The target is a bacterial DUF3343 domain-containing protein.

Target sequence: MESNVLYLFKNTRAVILAQKSIIKLNLKCLIIPVPRTISSECGMCIETKKSNEELIDKTLDELGIYYHKK

Starting nanobody, numbered sequentially along the chain: QVQLVESGGGSVQPGGSLRLSCVVSGYTSNTNSIGWFRQVPGKGLEWVSGISVGTDWTYYADSVKGRFTISQDNAKNTVYLQMNSLKPEDTAMYYCAALTIDYEEDTMYWYWGKGTQVTVSS

In silico complex, binder last:
């Protein structure tokens, strides 16, 4: 069973803004390179627990930060 | 500046174990994670494992899950990669790296060690 979720963003600025908002929620996450199984392009994404998904989604939506989940 | 010094590489037979160490100095408040990349000559870098500074959140590539364990000892400023059940395909130069975020410029920087060679062969 998957216990983690990845948040993908269009650019580095979006990753950093999202990470800042997640930290303000006192939630744990890790910025990692996008796994090659998802994309061959270089880039960074955010890994966090799936249990955080609802609160993070709400927060990113309110901030107008576009994201894609895997 | 963040500086990273790896050690613990060497030659082992398949099924063997090694523990890599990365001594990190010059941590800043902007240092977000420490981890390990590896490179087979002529291939690109692979992000193997990482650990967040301060929260112990960990990442593992699928190819090493269940065999490798990352940990940190904050008193020694050292990040460890315990590598068990080693396979010939784990042969690579292993680099310790630190991800630092510049929140004013919205950029990220990697700081790199010089690497330590791991060779798994009969």
């Amino acid at each position: 069973m998957e216990s983690n979720v990845l948040y993908l963003f269009k650019n580095t600025r979006a990753v950093i803004l999202a990470q800042k908002s997640i930290i303000k929620l006192n939630l744990k996450c890790l910025i990692i390179p996008v796994p090659r199984t998802i994309s061959s392009e270089c880039g960074m994404c955010i890994e966090t627990k799936k249990s955080n998904e609802e609160l993070i989604d709400k927060t990113l939506d309110e901030l107008g930060i576009y994201y894609h989940k895997k | 500046q963040v500086q990273l010094v790896e050690s613990g590489g060497g030659s082992v037979q398949p099924g063997g174990s090694l523990r890599l160490s990365c001594v990190v100095s010059g941590y800043t408040s902007n240092t977000n994670s420490i981890g390990w990349f590896r490179q087979v000559p002529g291939k690109g870098l692979e992000w193997v494992s990482g650990i967040s500074v301060g929260t112990d959140w960990t990442y593992y590539a699928d190819s090493v899950k269940g065999r490798f364990t990352i940990s940190q000892d904050n008193a020694k400023n050292t990040v460890y990669l315990q590598m068990n059940s080693l396979k010939p395909e784990d042969t690579a130069m292993y680099y310790c790296a630190a991800l630092t975020i510049d929140y004013e410029e919205d950029t990220m920087y990697w700081y790199w060690g010089k690497g330590t060679q791991v060779t798994v062969s009969s």

Every verdict on binding here, like every structure, comes from computation rather than measurement.

### Round 1: positions 50 and 51

The binder replacements p.Gly50Val and p.Ile51Val change two CDR2 residues that only graze target Leu30. Compared with the starting design, the pair produces looser predicted binding, so the start remains the incumbent.

Val50 now rests against Leu30 and some contacts appear elsewhere, but binder Trp57 loses its hydrogen bond to target Glu47. Added bulk at position 50 may shift the loop, though neither replacement is tested alone.

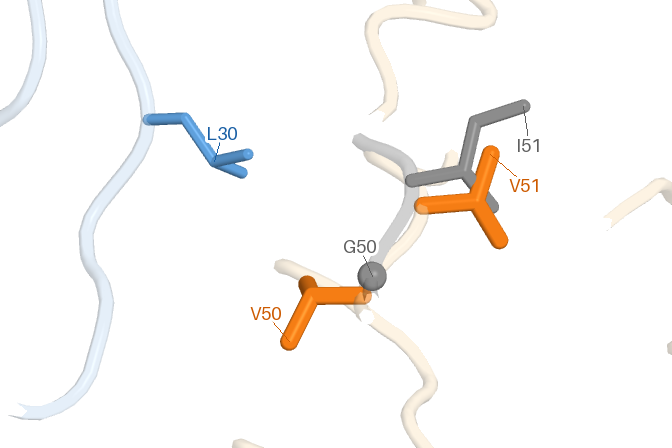
p.Gly50Val and p.Ile51Val beside target Leu30, with old side chains gray, new ones orange and target residues blue. Only one of the repeated predictions is pictured each time, with dashes for its possible hydrogen bonds; the text follows the consensus of the predictions, so the two can differ.

### Round 2: positions 103 and 107

In CDR3, p.Tyr103Gly comes with p.Thr107Leu. Tyr103 lies against target Ile16 and Lys20 and hydrogen-bonds to Gln19, while Thr107 brushes target Thr12 and Ile16. The pair is a predicted loss for binding and is dropped.

Both new residues merely skim Ile16, and hydrogen bonds to target Arg36 and Glu47 disappear. Removing the ring that covers the target helix is a likely cost.

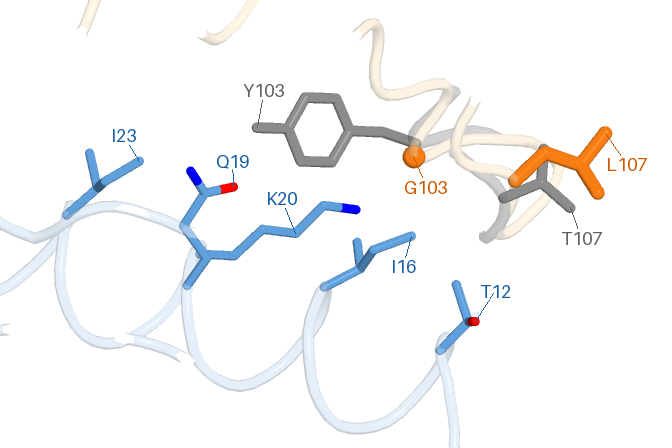
p.Tyr103Gly and p.Thr107Leu with target Thr12, Ile16, Gln19 and Lys20.

### Round 3: position 99

p.Leu99Val shortens a CDR3 side chain that sits on Ile31 in a target strand. Scoring it suggests poorer binding, so Leu99 stays.

The complex cannot be placed reliably, leaving the new contacts unknown. Valine may simply lack the reach.

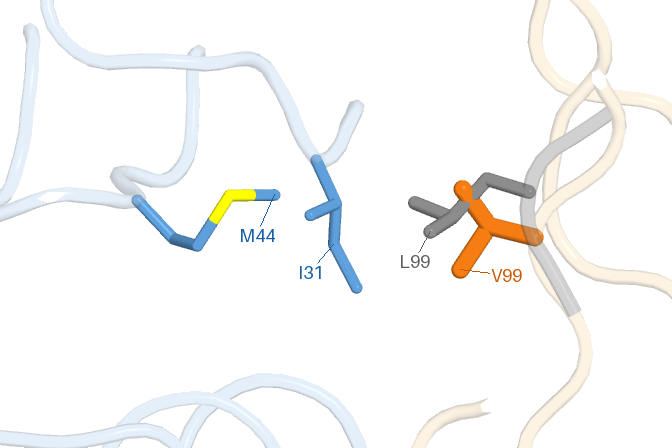
p.Leu99Val with target Ile31 and Met44.

### Round 4: positions 103 and 106

p.Tyr103Leu replaces the ring over target Ile16 and Lys20, and p.Asp106Glu lengthens the acid that forms a salt bridge with target Arg13. Against the incumbent, they produce looser modelled binding and are discarded.

Glu106 keeps the salt bridge, while Leu103 holds on to Lys20 but loses Ile16 and Gln19. That points tentatively to poorer coverage of the helix.

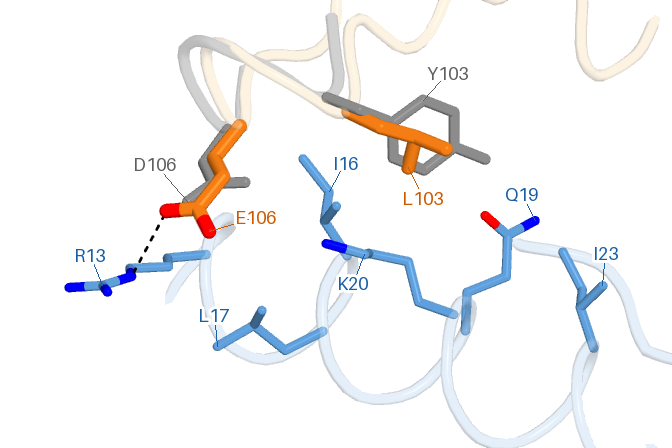
p.Tyr103Leu and p.Asp106Glu with target Arg13, Ile16, Gln19 and Lys20.

### Round 5: positions 106 and 107

p.Asp106Asn removes the charge paired with target Arg13, and p.Thr107Arg adds a positive one where threonine grazes target Thr12 and Ile16. The combination is about binding-neutral in the prediction, and the incumbent stands.

Asn106 still leans on Arg13 without the salt bridge, and Arg107 remains peripheral. The charge pair seems dispensable, although a new contact between binder Trp47 and target Ile32 could be compensating.

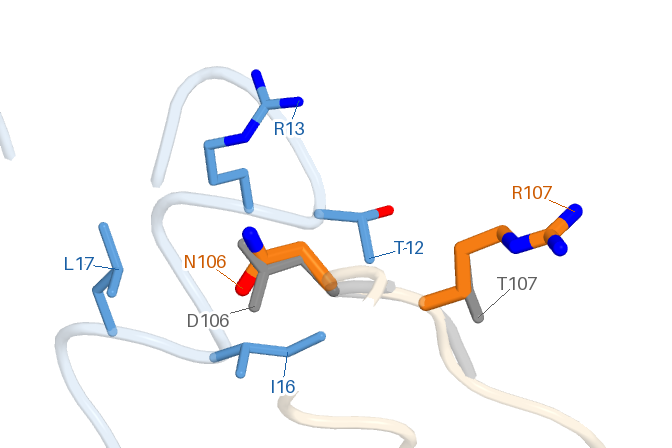
p.Asp106Asn and p.Thr107Arg with target Thr12, Arg13 and Ile16.

### Round 6: position 101

p.Ile101Asn puts an amide where the binder's isoleucine meets target Ile16. The calculation suggests poorer binding, and Ile101 is retained.

No trustworthy bound arrangement emerges. Plausibly, asparagine pays to shed water and finds no hydrogen-bond partner on the Ile16 side chain.

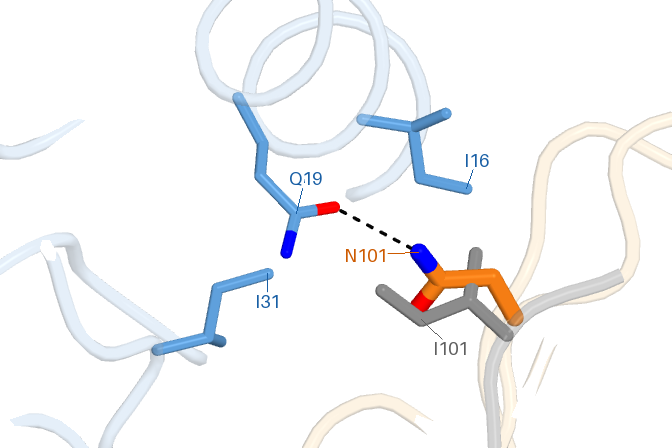
p.Ile101Asn with target Ile16, Gln19 and Ile31.

### Round 7: positions 101 and 108

p.Ile101Ser changes that same Ile16 contact, while p.Met108Ile replaces a methionine nestled among target Thr12, Val15, Ile16, Ile31 and Met44. Relative to the incumbent, they produce far looser predicted binding and are rejected.

The docking is too uncertain to read. A small polar serine and a rigid, branched isoleucine could each disrupt the hydrophobic cluster, but their shares cannot be separated.

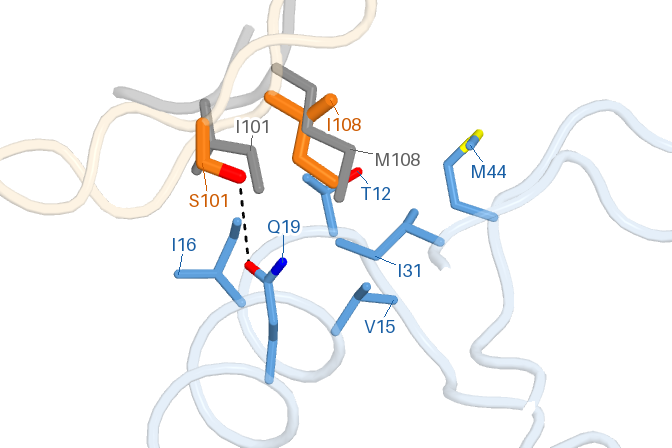
p.Ile101Ser and p.Met108Ile with target Thr12, Val15, Ile16, Ile31 and Met44.

### Round 8: position 107

p.Thr107Ser trims a methyl group from a residue in glancing contact with target Thr12 and Ile16. It is computed to be essentially binding-neutral, so Thr107 stays.

Serine makes the same faint contacts, which suggests the methyl contributes little.

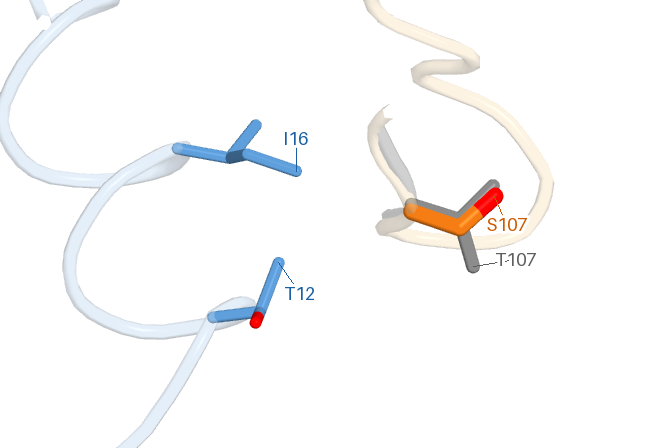
p.Thr107Ser with target Thr12 and Ile16.

### Round 9: position 106

p.Asp106Phe exchanges the salt-bridge partner of target Arg13 for an aromatic ring. Scoring it suggests better binding, and it becomes the incumbent.

Phe106 still lies along Arg13 and also reaches target Ile16 and Leu17. Covering this nonpolar stretch of helix appears to be worth more than the charge pair.

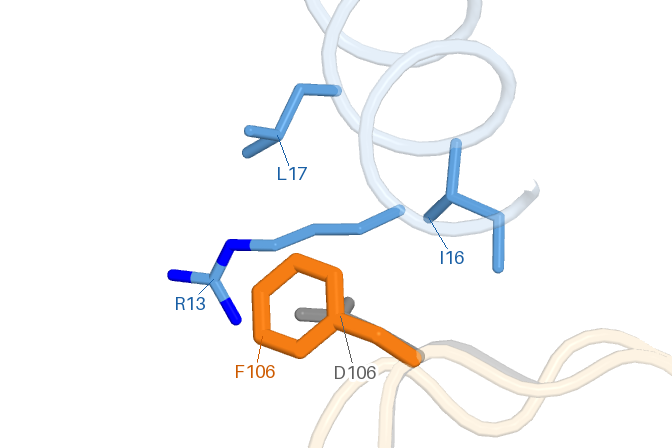
p.Asp106Phe with target Arg13, Ile16 and Leu17.

### Round 10: positions 55 and 103

p.Thr55Asp changes a CDR2 residue touching target Lys28, and p.Tyr103Phe removes the hydroxyl from the tyrosine that contacts target Ile16, Gln19 and Lys20. Together they are a large predicted gain for binding, and both are carried forward.

Asp55 stays against Lys28, and Phe103 keeps Ile16 and Lys20 without the Gln19 hydrogen bond. Elsewhere, binder Trp47 gains target Ile32, binder Tyr59 gains target Asn4 and Glu47, and binder Trp57 leaves target Asn4 and Thr48. An acid near lysine and a more hydrophobic ring could both help, but neither can take the credit alone.

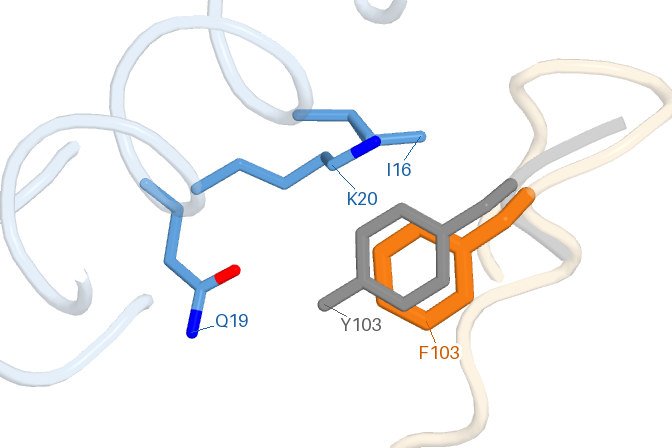
p.Tyr103Phe with target Ile16, Gln19 and Lys20.

### Round 11: position 57

p.Trp57Tyr shrinks a CDR2 aromatic that now lies across target Lys28, Cys29, Leu30, Glu47 and Lys49 and hydrogen-bonds to Glu47. It is a modelled gain for binding and joins the incumbent.

Tyrosine keeps the same partners and the hydrogen bond, so the contacts do not explain the improvement.

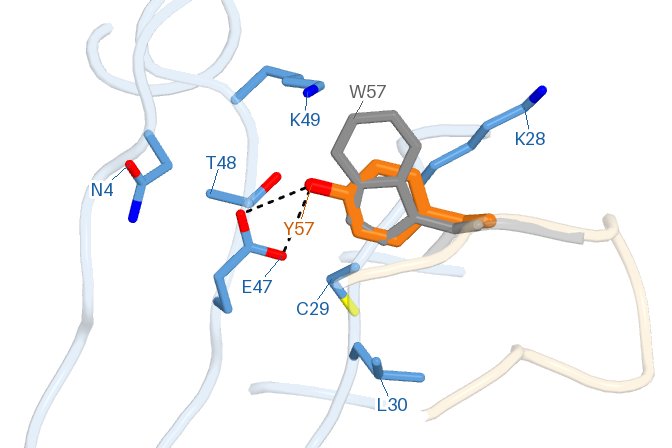
p.Trp57Tyr with target Lys28, Cys29, Leu30, Glu47 and Lys49.

### Round 12: position 106

p.Phe106Leu puts an aliphatic side chain in place of the ring on target Arg13, Ile16 and Leu17. The prediction suggests roughly unchanged binding, and Phe106 stays.

Leucine reaches the same residues, so hydrophobic coverage probably matters more here than aromaticity.

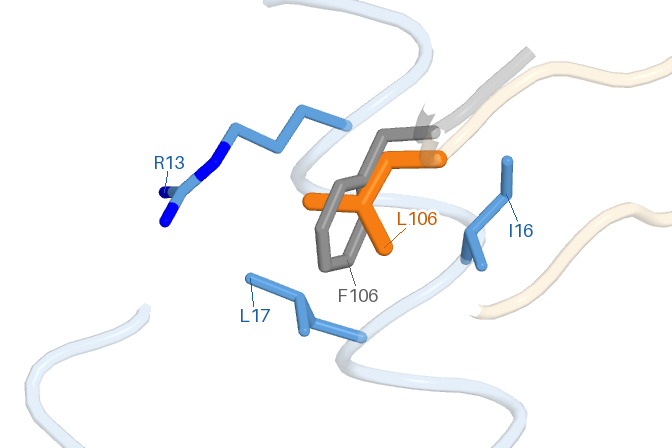
p.Phe106Leu with target Arg13, Ile16 and Leu17.

### Round 13: position 52

p.Ser52Tyr enlarges a CDR2 residue that hardly reaches target Cys29 and Leu30. Compared with the incumbent, it produces about equivalent predicted binding and is not adopted.

Tyr52 finds target Ile23, and binder Leu99 picks up target Met44. Why the extra packing brings no clear benefit is not apparent.

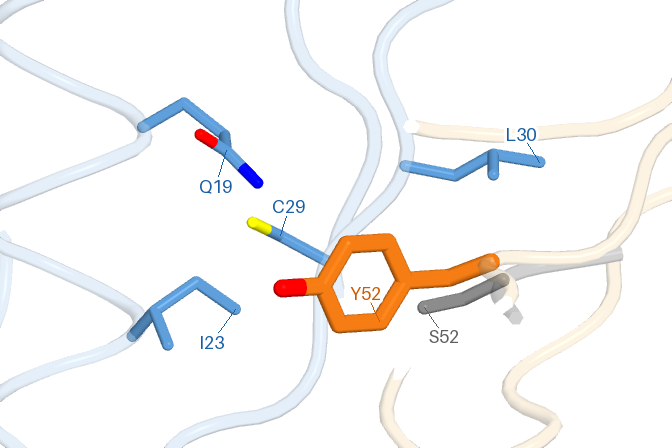
p.Ser52Tyr with target Ile23, Cys29 and Leu30.

### Round 14: positions 32 and 57

p.Asn32Asp alters a CDR1 residue grazing target Gln19 and Ile31. Alongside it, p.Tyr57Lys replaces the ring spanning target Lys28 to Leu30, Glu47 and Lys49. The pair is a large computed loss for binding and is discarded.

Lys57 loses the ring's packing and hydrogen bond and sits near the like-charged Lys49, a likely penalty. Binder Tyr59 also trades target Asn4 and Ile32 for Leu30. A hydrogen bond from Asp32 to Gln19 and a salt bridge from binder Asp55 to Lys28 apparently cannot compensate.

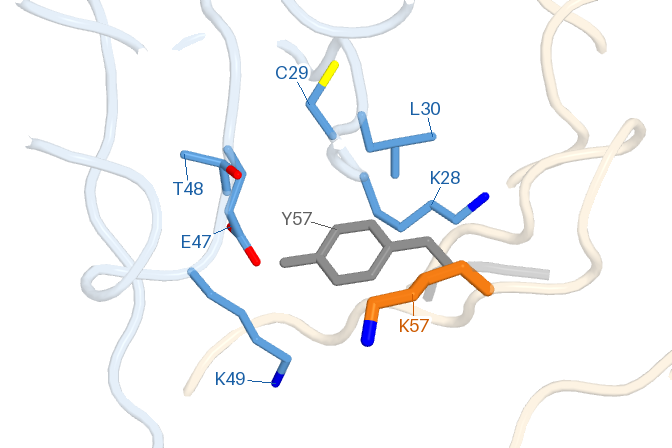
p.Tyr57Lys with target Lys28, Leu30, Glu47 and Lys49.

### Round 15: positions 57 and 99

p.Tyr57Phe removes the hydroxyl from the residue hydrogen-bonded to target Glu47, and p.Leu99Phe enlarges the side chain on target Ile31. Scoring them suggests much poorer binding, so the incumbent holds.

There is no dependable model of this complex. The missing hydrogen-bond donor, crowding at position 99, or both could be responsible.

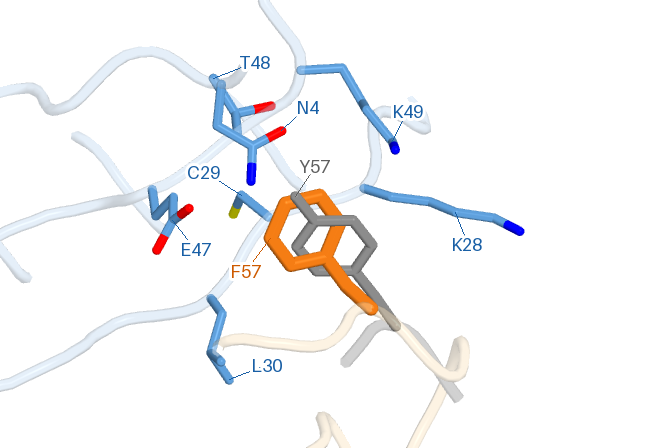
p.Tyr57Phe with target Lys28, Leu30, Glu47 and Lys49.

### Round 16: positions 51 and 52

p.Ile51Arg and p.Ser52Asp put charges where Ile51 brushes target Leu30 and Ser52 brushes target Cys29 and Leu30. Against the incumbent, they produce far looser predicted binding and are dropped.

The light contacts persist and binder Tyr59 loses target Asn4, which hardly explains so large an effect. The charges might disturb the shape of CDR2.

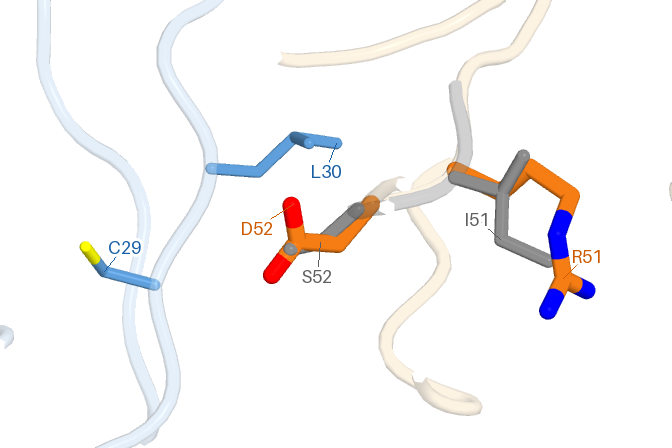
p.Ile51Arg and p.Ser52Asp with target Cys29 and Leu30.

### The resulting design

The best design carries p.Thr55Asp, p.Trp57Tyr, p.Tyr103Phe and p.Asp106Phe. It is predicted to bind far better than the start, with a confidently modelled interface.

Final sequence: QVQLVESGGGSVQPGGSLRLSCVVSGYTSNTNSIGWFRQVPGKGLEWVSGISVGDDYTYYADSVKGRFTISQDNAKNTVYLQMNSLKPEDTAMYYCAALTIDFEEFTMYWYWGKGTQVTVSS

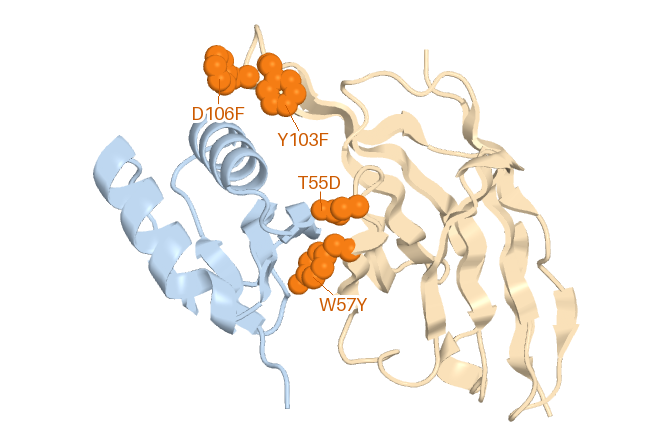
The final complex, with the target pale blue, the binder pale orange and side chains that differ from the start as orange spheres.

The predictions favor a hydrophobic CDR3 over the target helix around Ile16 and the nearby Ile31 and Met44. On the binder, that means leucine at 99, isoleucine at 101, a ring at 103, phenylalanine or leucine at 106, and probably methionine at 108. Position 107 looks tolerant. Binder Phe37, Leu45, Trp47, Tyr59 and Trp110 also make contacts, but their preferences are untested.

Across the target strands, the predictions favor tyrosine at binder position 57, packing broadly and hydrogen-bonding to target Glu47. Binder Asp55 beside target Lys28 is supported only together with Phe103. They argue against polar residues at 101 and shortening Leu99. With less certainty, since these replacements come in pairs, they also argue against a ring at 99, valines at 50 and 51, charges at 51 and 52, and a positive charge at 57 next to target Lys49.